Student: The target is a STAS/SEC14 domain-containing protein from Flavobacteriaceae, possibly just one domain of it: MSKHVILDFAKITIQECFMIEEINKGVHLTPKHHKTLGKVCSKYFSSTPFIIISHRINSYSVDPIVHKKASENKNLMGFAVVASAPVARANAELEKLFLKKPFEIFETLNEAILWGEEIINTSSDTAT

The starting binder is a nanobody: EVQLVESGGGLVQAGGSLRLSCVASGITIDNRNFAWYRQPPGNERDWVATIVETLTSYADSVKGRFTVSRDNAKNTLYLQMNSLEPEDTATYYCWDYEYDIWGQGTLVTVSS

Co-folded model of the target and the binder:
């Protein structure tokens, strides 16, 4: 069962272990925005392992400190970017250098979901 | 000990240019992730520019006016600021991602 959260800068879909983020066009994600996203994450995942999927329907940018803070969240098990445009893919490759988590770039949301499920299942097996 | 030291700030007229330097010690700067931030008076620090290897990115407010670069031989990062506006008035900081270390900052004042 999916939950939808509408923020003034983003649309968030919460689905099983996934936080799917659709950031509005032209937004620059700052630590302040990240704090708001963190509250959403804490509400729905608490201390449960989860995956972020950044669904890049729109162009936006991210403050490098946001990726540094995300890297420090031990419940974040992976970060997927869904982007098809060459510029969006190139930008995501740069972001991959900032985020110290499993990070992959996909053309479709389904690919990202399958990848995230594999990460979560593998982490569960290792923990046992 | 790892340190970052900014310099090159000062008072400049609108439309003018400045080049800021960030000298690193205790680390080499090649292939490391660095960023420039600025803190306008009475406000929080804002991201300005990032450099990773040869890749660069800029905040929209400074695109086309500011250029970030590095000189590995001098272990120094630069921020070239052109077409300065009063809104660019701030203390400018360099930041090393890996160690999460800031310099002391250098003040830039742009007069109208």
């Amino acid at each position: 069962m999916s939950k939808h959260v509408i923020l003034d800068f983003a649309k968030i879909t919460i689905q099983e272990c996934f936080m799917i983020e659709e950031i509005n066009k032209g937004v620059h994600l700052t630590p302040k925005h990240h704090k708001t996203l963190g509250k959403v994450c804490s509400k729905y995942f608490s201390s449960t392992p989860f995956i972020i999927i950044s669904h890049r329907i729109n162009s936006y940018s991210v403050d490098p400190i946001v990726h540094k803070k995300a890297s420090e969240n031990k419940n974040l098990m992976g970060f997927a970017v869904v982007a098809s445009a060459p510029v969006a893919r190139a930008n995501a490759e740069l972001e991959k250098l900032f985020l110290k988590k499993p990070f992959e770039i996909f053309e479709t949301l389904n690919e990202a979901i399958l990848w995230g499920e594999e990460i979560i299942n593998t982490s569960s097996d290792t923990a046992t | 000990e790892v340190q970052l030291v900014e310099s090159g700030g000062g008072l400049v007229q609108a439309g003018g240019s400045l080049r800021l330097s960030c000298v690193a010690s205790g680390i080499t700067i090649d292939n490391r992730n660095f960023a420039w931030y600025r803190q306008p008076p009475g406000n929080e620090r804002d991201w300005v520019a990032t450099i990773v290897e040869t890749l660069t990115s800029y905040a929209d407010s400074v695109k086309g006016r500011f250029t970030v670069s590095r000189d590995n031989a001098k272990n120094t990062l630069y921020l070239q600021m052109n077409s300065l506006e009063p809104e660019d008035t701030a203390t400018y900081y360099c930041w090393d991602y890996e160690y999460d270390i800031w310099g002391q900052g250098t003040l830039v004042t742009v007069s109208s």

Where do they meet?

Tutor: At a largely helical site, where the target's P64, I65, L94, L97 and F98 offer hydrophobic surface beside its charged D63, K68 and K100. The nanobody uses all three CDRs and framework residues such as Y37 and W47. Numbering is sequential along each chain, and substitutions are always in the binder. All structures and binding effects here are computed predictions, not experimental findings.

Student: Is S57R with Y97Q an improvement or a regression?

Tutor: A predicted regression. In CDR3, Y97 packs against the target's K68 and F98 and hydrogen-bonds with both, while S57 in CDR2 only grazes target L94. The mutant has no reliable pose, so the cause is uncertain.

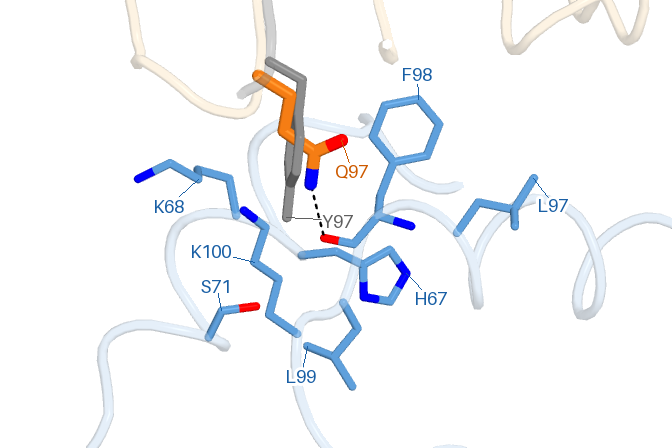
Y97Q near target K68 and F98, with the old side chain gray, the new one orange and target residues blue. Throughout, dashed lines are the polar contacts of just the one model drawn; only those that persist from model to model count as bonds in the text.

Student: Should S57M with E98Y strengthen or weaken binding?

Tutor: It is predicted to weaken it. Tyrosine cannot form the salt bridge from binder E98 to target K100, which may matter, but the docking is too uncertain to tell.

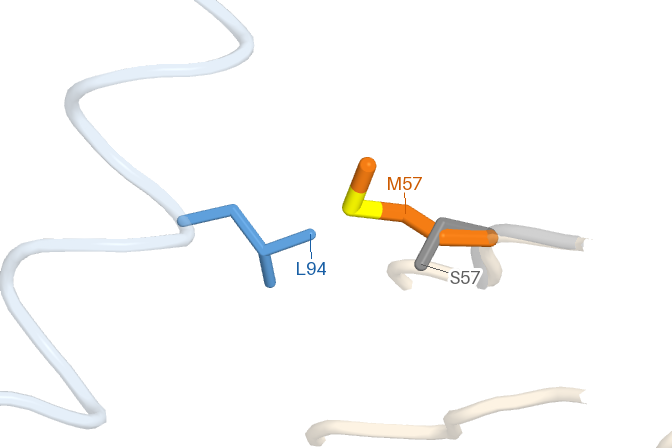
S57M beside target L94, with the mutant laid onto the earlier pose.

Student: Does L55Y with Y97W improve recognition?

Tutor: No, predicted recognition worsens. Binder L55 rests on target L94, and both replacements are bulkier. Crowding is conceivable, though no dependable pose shows it.

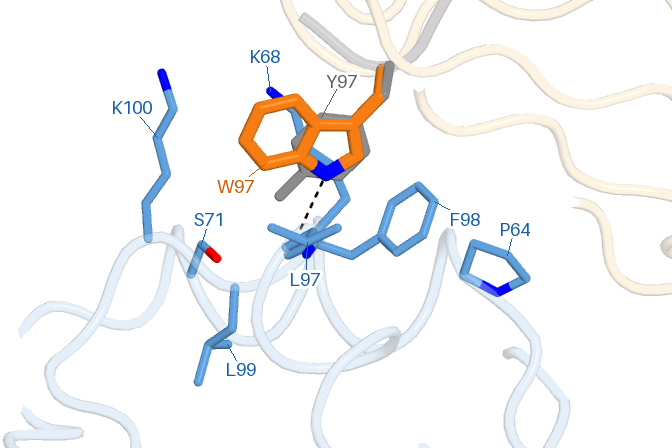
Y97W near target K68, F98 and K100.

Student: Is S57L with Y97F likely to harm binding?

Tutor: Yes, harm is predicted. Phenylalanine keeps the ring but drops the hydroxyl, and leucine adds bulk near target L94. With the placement unresolved, neither can be singled out.

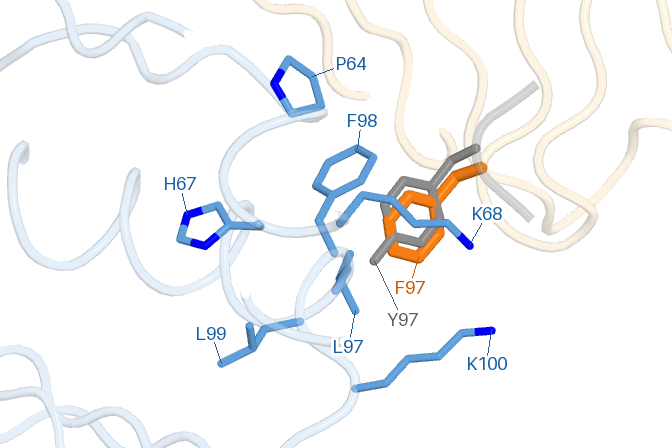
Y97F near target K68 and F98.

Student: How does V52W with Y97M compare with the best design so far?

Tutor: It is a predicted regression, with no convincing pose. Binder V52 sits against the target's L94, L97 and F98, where tryptophan may not fit, and methionine removes the ring at 97.

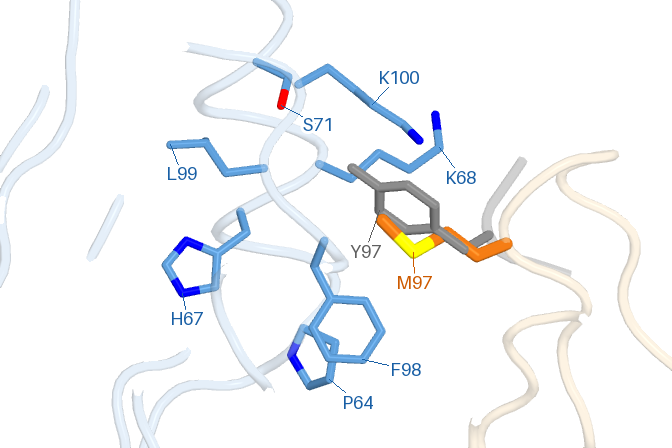
Y97M near target K68 and F98.

Student: Would D30R with N33I strengthen or weaken binding?

Tutor: It is predicted to strengthen it greatly, and both CDR1 substitutions carry forward. N33 hydrogen-bonds to the backbone of target L97 and packs on target F98; isoleucine keeps only the packing. A nonpolar side chain plausibly suits that ring better. Position 30 has no steady contact either way, but its charge reverses, so the credit cannot be divided. Binder V52 and D100 also lose packing, and the contacts hardly explain so large a gain.

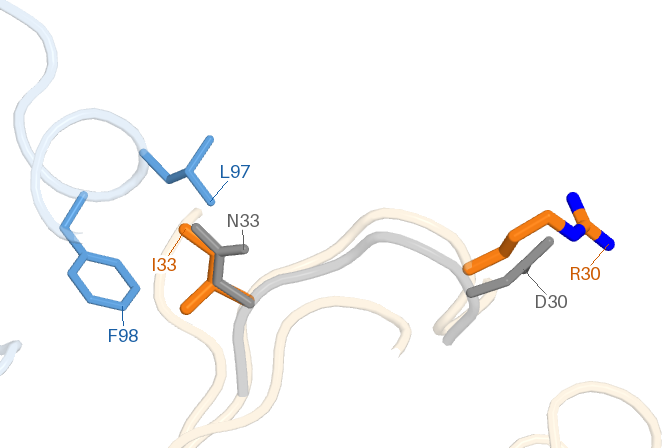
N33I and D30R, shown with target L97 and F98.

Student: Does V52A with Y97V improve recognition of the target?

Tutor: No, it worsens in the prediction. Y97 now packs on the target's K68, F98 and K100, whereas valine keeps only F98 and loses the hydrogen bonds, probably for lack of reach. Alanine shortens a side chain that by now only brushes the target.

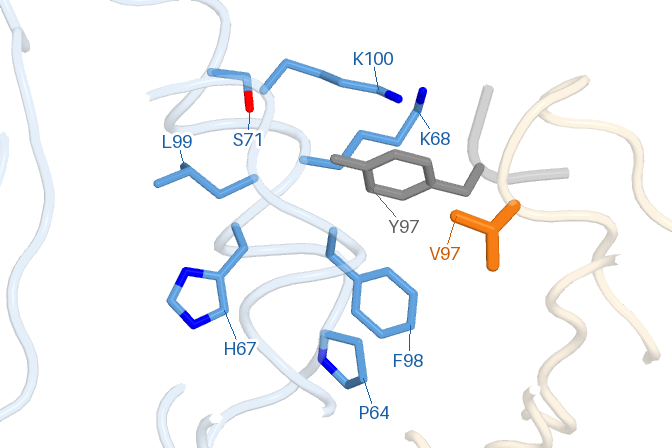
Y97V near target K68, F98 and K100.

Student: Is L55M with Y97V likely to be harmful?

Tutor: Yes, predicted binding falls sharply, and no credible pose remains. Valine again removes the ring at 97, so this says little about methionine facing target L94.

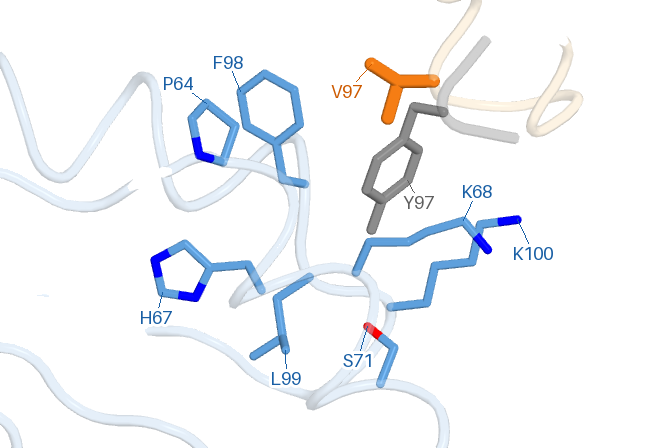
Y97V with target P64, K68 and F98.

Student: Is I33T with Y97L a step forward or back?

Tutor: A large predicted step back. Both original residues pack on target F98. A more polar threonine and a nonaromatic leucine may cover it poorly, though the mutant cannot be placed reliably.

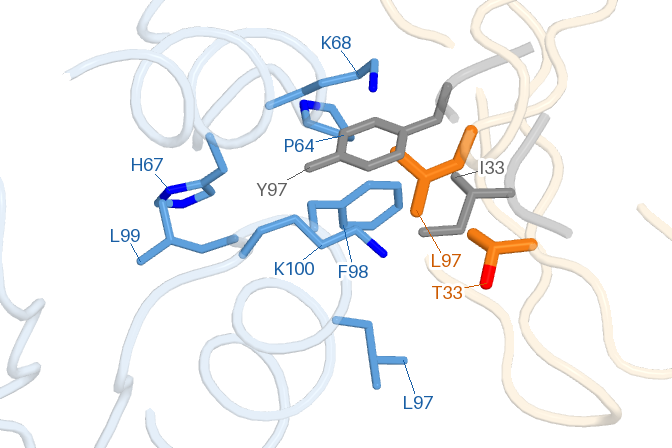
Y97L and I33T around target L97 and F98.

Student: What should L55A with Y97F do to binding?

Tutor: It is predicted to weaken it. Alanine loses the packing on target L94. Phenylalanine still meets target K68 and F98, but loses K100 and the hydrogen bond to the F98 backbone. Either loss could contribute.

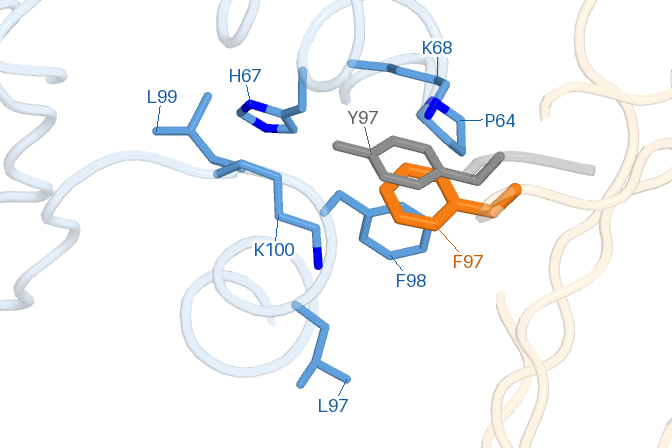
Y97F among target K68, F98 and K100.

Student: Is recognition better with V52L and Y97F?

Tutor: No, it is predicted to be worse. Phenylalanine gives up the same contacts, and the larger leucine adds no packing, merely skimming target L97.

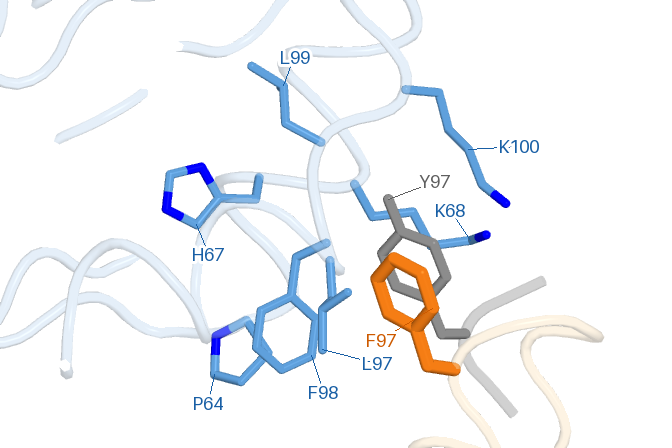
Y97F beside target L97, F98 and K100.

Student: Would T50I with Y97H hurt binding?

Tutor: Yes, severely, by prediction. Binder T50 in CDR2 packs on target F98, as Y97 does. Isoleucine is bulkier and histidine smaller and more polar, but without a trustworthy pose their effects are unclear.

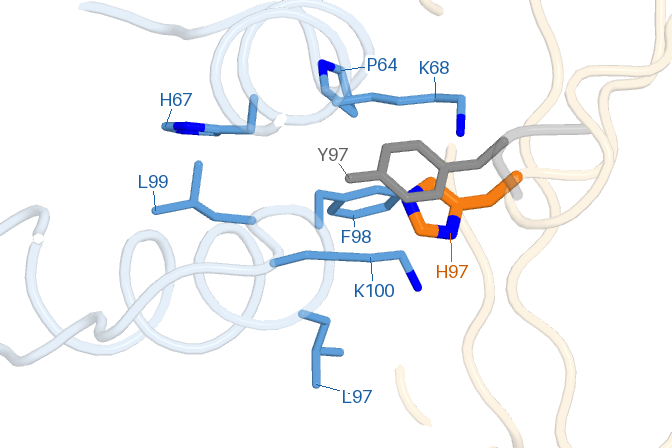
Y97H near target K68 and F98.

Student: Are V52L, W95Y and Y97Q together an improvement or a regression?

Tutor: A large predicted regression, and the nanobody docks differently. W95 in CDR3 had packed on the target's P64, I65 and K68; Y95 has no steady contact. Q97 instead hydrogen-bonds to target H4 and Y44, and L52 grazes target K39 and V40. Those two large rings may help hold the original orientation.

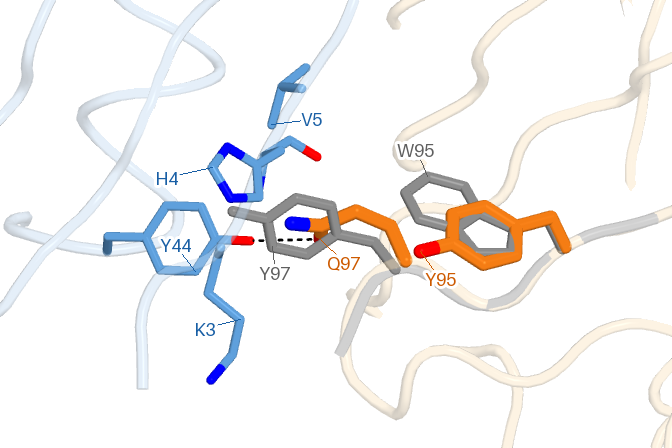
Y97Q and W95Y with target H4 and Y44, the old binder laid onto the new pose.

Student: Does S57G with Y97F strengthen or weaken binding?

Tutor: Neither; predicted binding stays about the same, and the best design so far stands. Phenylalanine loses the hydrogen bond to target F98 but keeps packing on K68, F98 and K100. Glycine brushes target L94, which binder T50 now packs against. The hydroxyl may be dispensable here, or glycine may offset its loss.

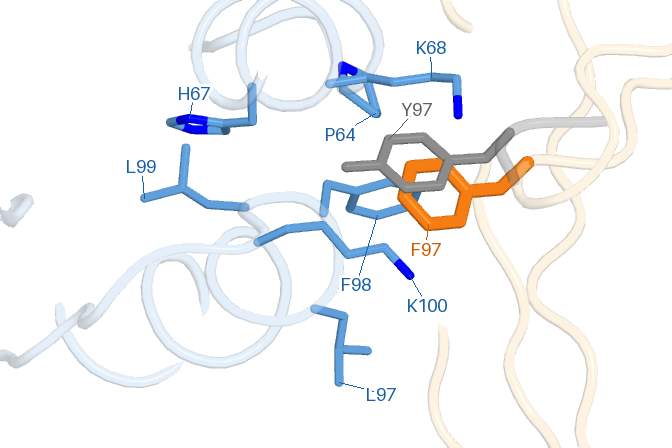
Y97F alongside target K68, F98 and K100.

Student: Do I33Q, T50N and W95L improve recognition?

Tutor: No, predicted recognition is far worse, with no settled pose. Polar amides replace two side chains that pack on target F98, and leucine removes the broad ring against target I65 and K68. Lost hydrophobic coverage is a reasonable guess.

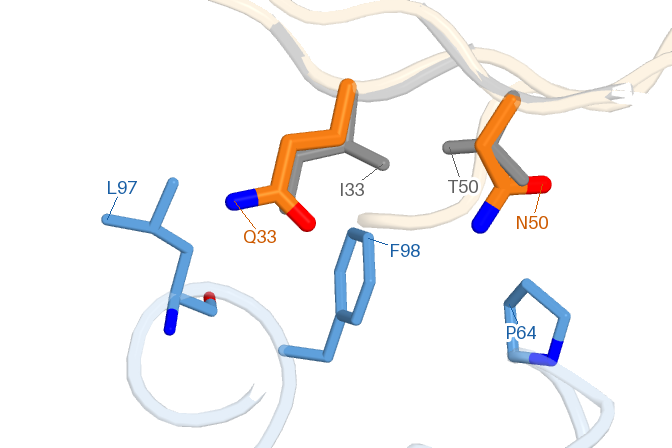
I33Q and T50N near target F98, with the mutant laid onto the earlier pose.

Student: Are L55A, E98M and D100M likely to be harmful?

Tutor: Yes, very harmful in the prediction, and the docking is uncertain. Removing binder D100 should relieve repulsion from target E72, but the mutant also strips two acids from a loop near the target's lysines and shortens the side chain on target L94.

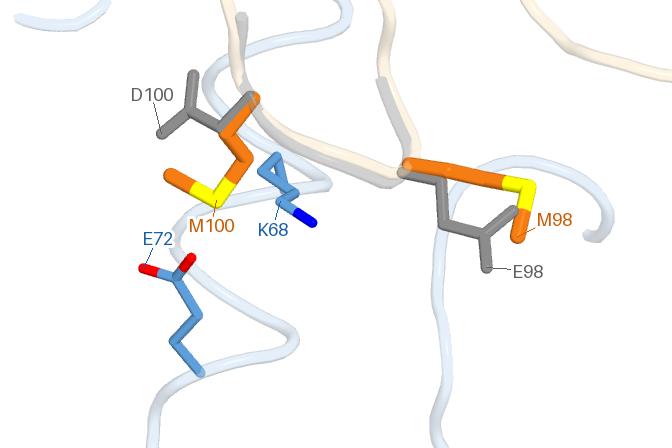
E98M and D100M near target K68 and E72, with the mutant laid onto the earlier pose.

Student: How do V52A, S57G and Y99L compare with the best design so far?

Tutor: They are a predicted improvement, and all carry forward. A52 and G57 only brush the target, and binder position 99 has no steady contact before or after. Yet binder W47 and T50 gain packing on target L94, and L55 on target L97, while some packing on target H28, P64 and I65 is lost. Smaller side chains may let CDR2 settle against the leucine-bearing helix, though no substitution is isolated.

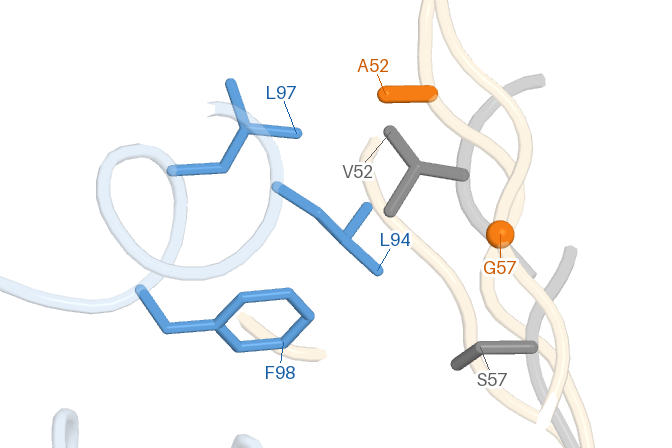
V52A and S57G near target L94, L97 and F98.

Student: Should F34L with L55M strengthen or weaken binding?

Tutor: It is predicted to strengthen it, and both are kept. L55 packs on target L97, whereas the longer, flexible methionine spans the target's E93, L94 and L97. Binder I33 also gains target L97, although Y37 loses its hydrogen bond to the target's I65 backbone. Position 34 has no steady contact but could act indirectly, so methionine cannot take sole credit.

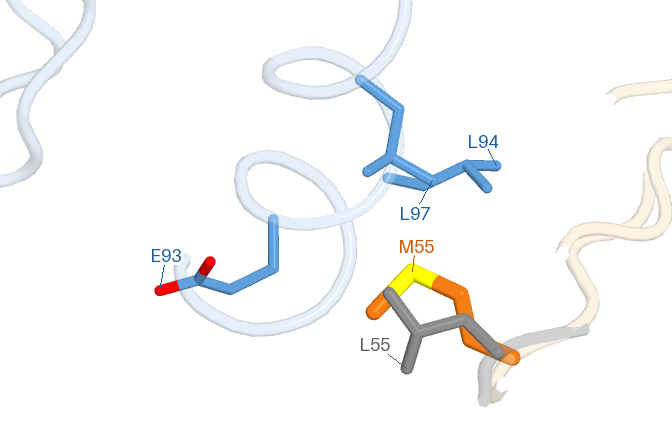
L55M beside target E93, L94 and L97.

Student: Do G57Y, Y97F and D100E improve recognition?

Tutor: No, predicted recognition drops steeply, and no reliable pose emerges. Tyrosine adds bulk where glycine grazes target L94, phenylalanine drops the hydroxyl, and glutamate lengthens a side chain resting on target K68. Crowding at 57 is possible but unproven.

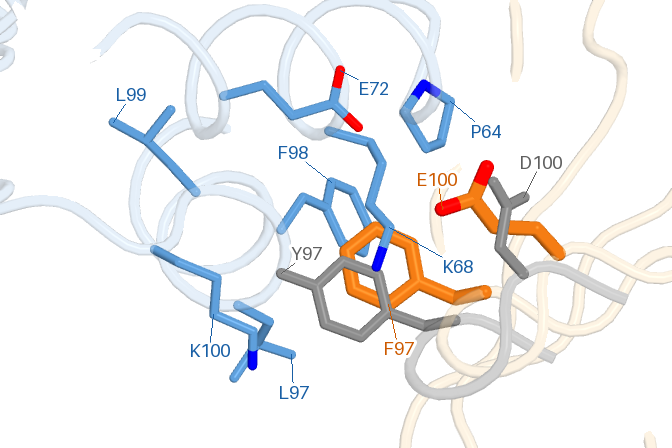
Y97F and D100E near target K68, E72 and F98.

Student: Which design is best overall?

Tutor: The one with D30R, N33I, F34L, V52A, L55M, S57G and Y99L. It has a confidently modelled interface and far better predicted binding than the start: EVQLVESGGGLVQAGGSLRLSCVASGITIRNRILAWYRQPPGNERDWVATIAETMTGYADSVKGRFTVSRDNAKNTLYLQMNSLEPEDTATYYCWDYELDIWGQGTLVTVSS

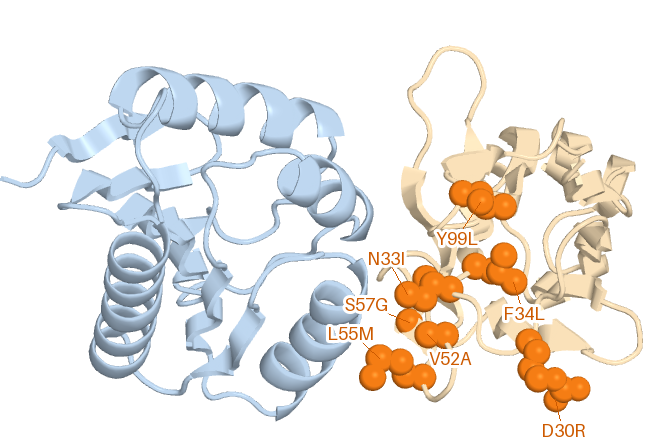
The final complex, target pale blue and binder pale orange, with side chains that differ from the start as orange spheres.

Student: So what does this target want from a binder?

Tutor: The predictions favor close, largely nonpolar coverage of its L94, L97 and F98, supplied by binder I33, T50 and M55, with small residues at 52 and 57. They favor large rings in CDR3: W95 against the target's I65, K68 and F98, and Y97 against its K68, F98 and K100. Binder E98 supplies an acid for target K100, and D100 rests on target K68. In the framework, Y37 hydrogen-bonds to target D63 and W47 packs on target P64 and L94, though neither is varied here.

The predictions discourage bulk at binder 52 and 57, more polar replacements for I33, alanine at 55, replacing W95 and removing the CDR3 acids. At 97, only phenylalanine ever matches tyrosine, and only alongside S57G. Since every mutant combines substitutions, these preferences are inferences.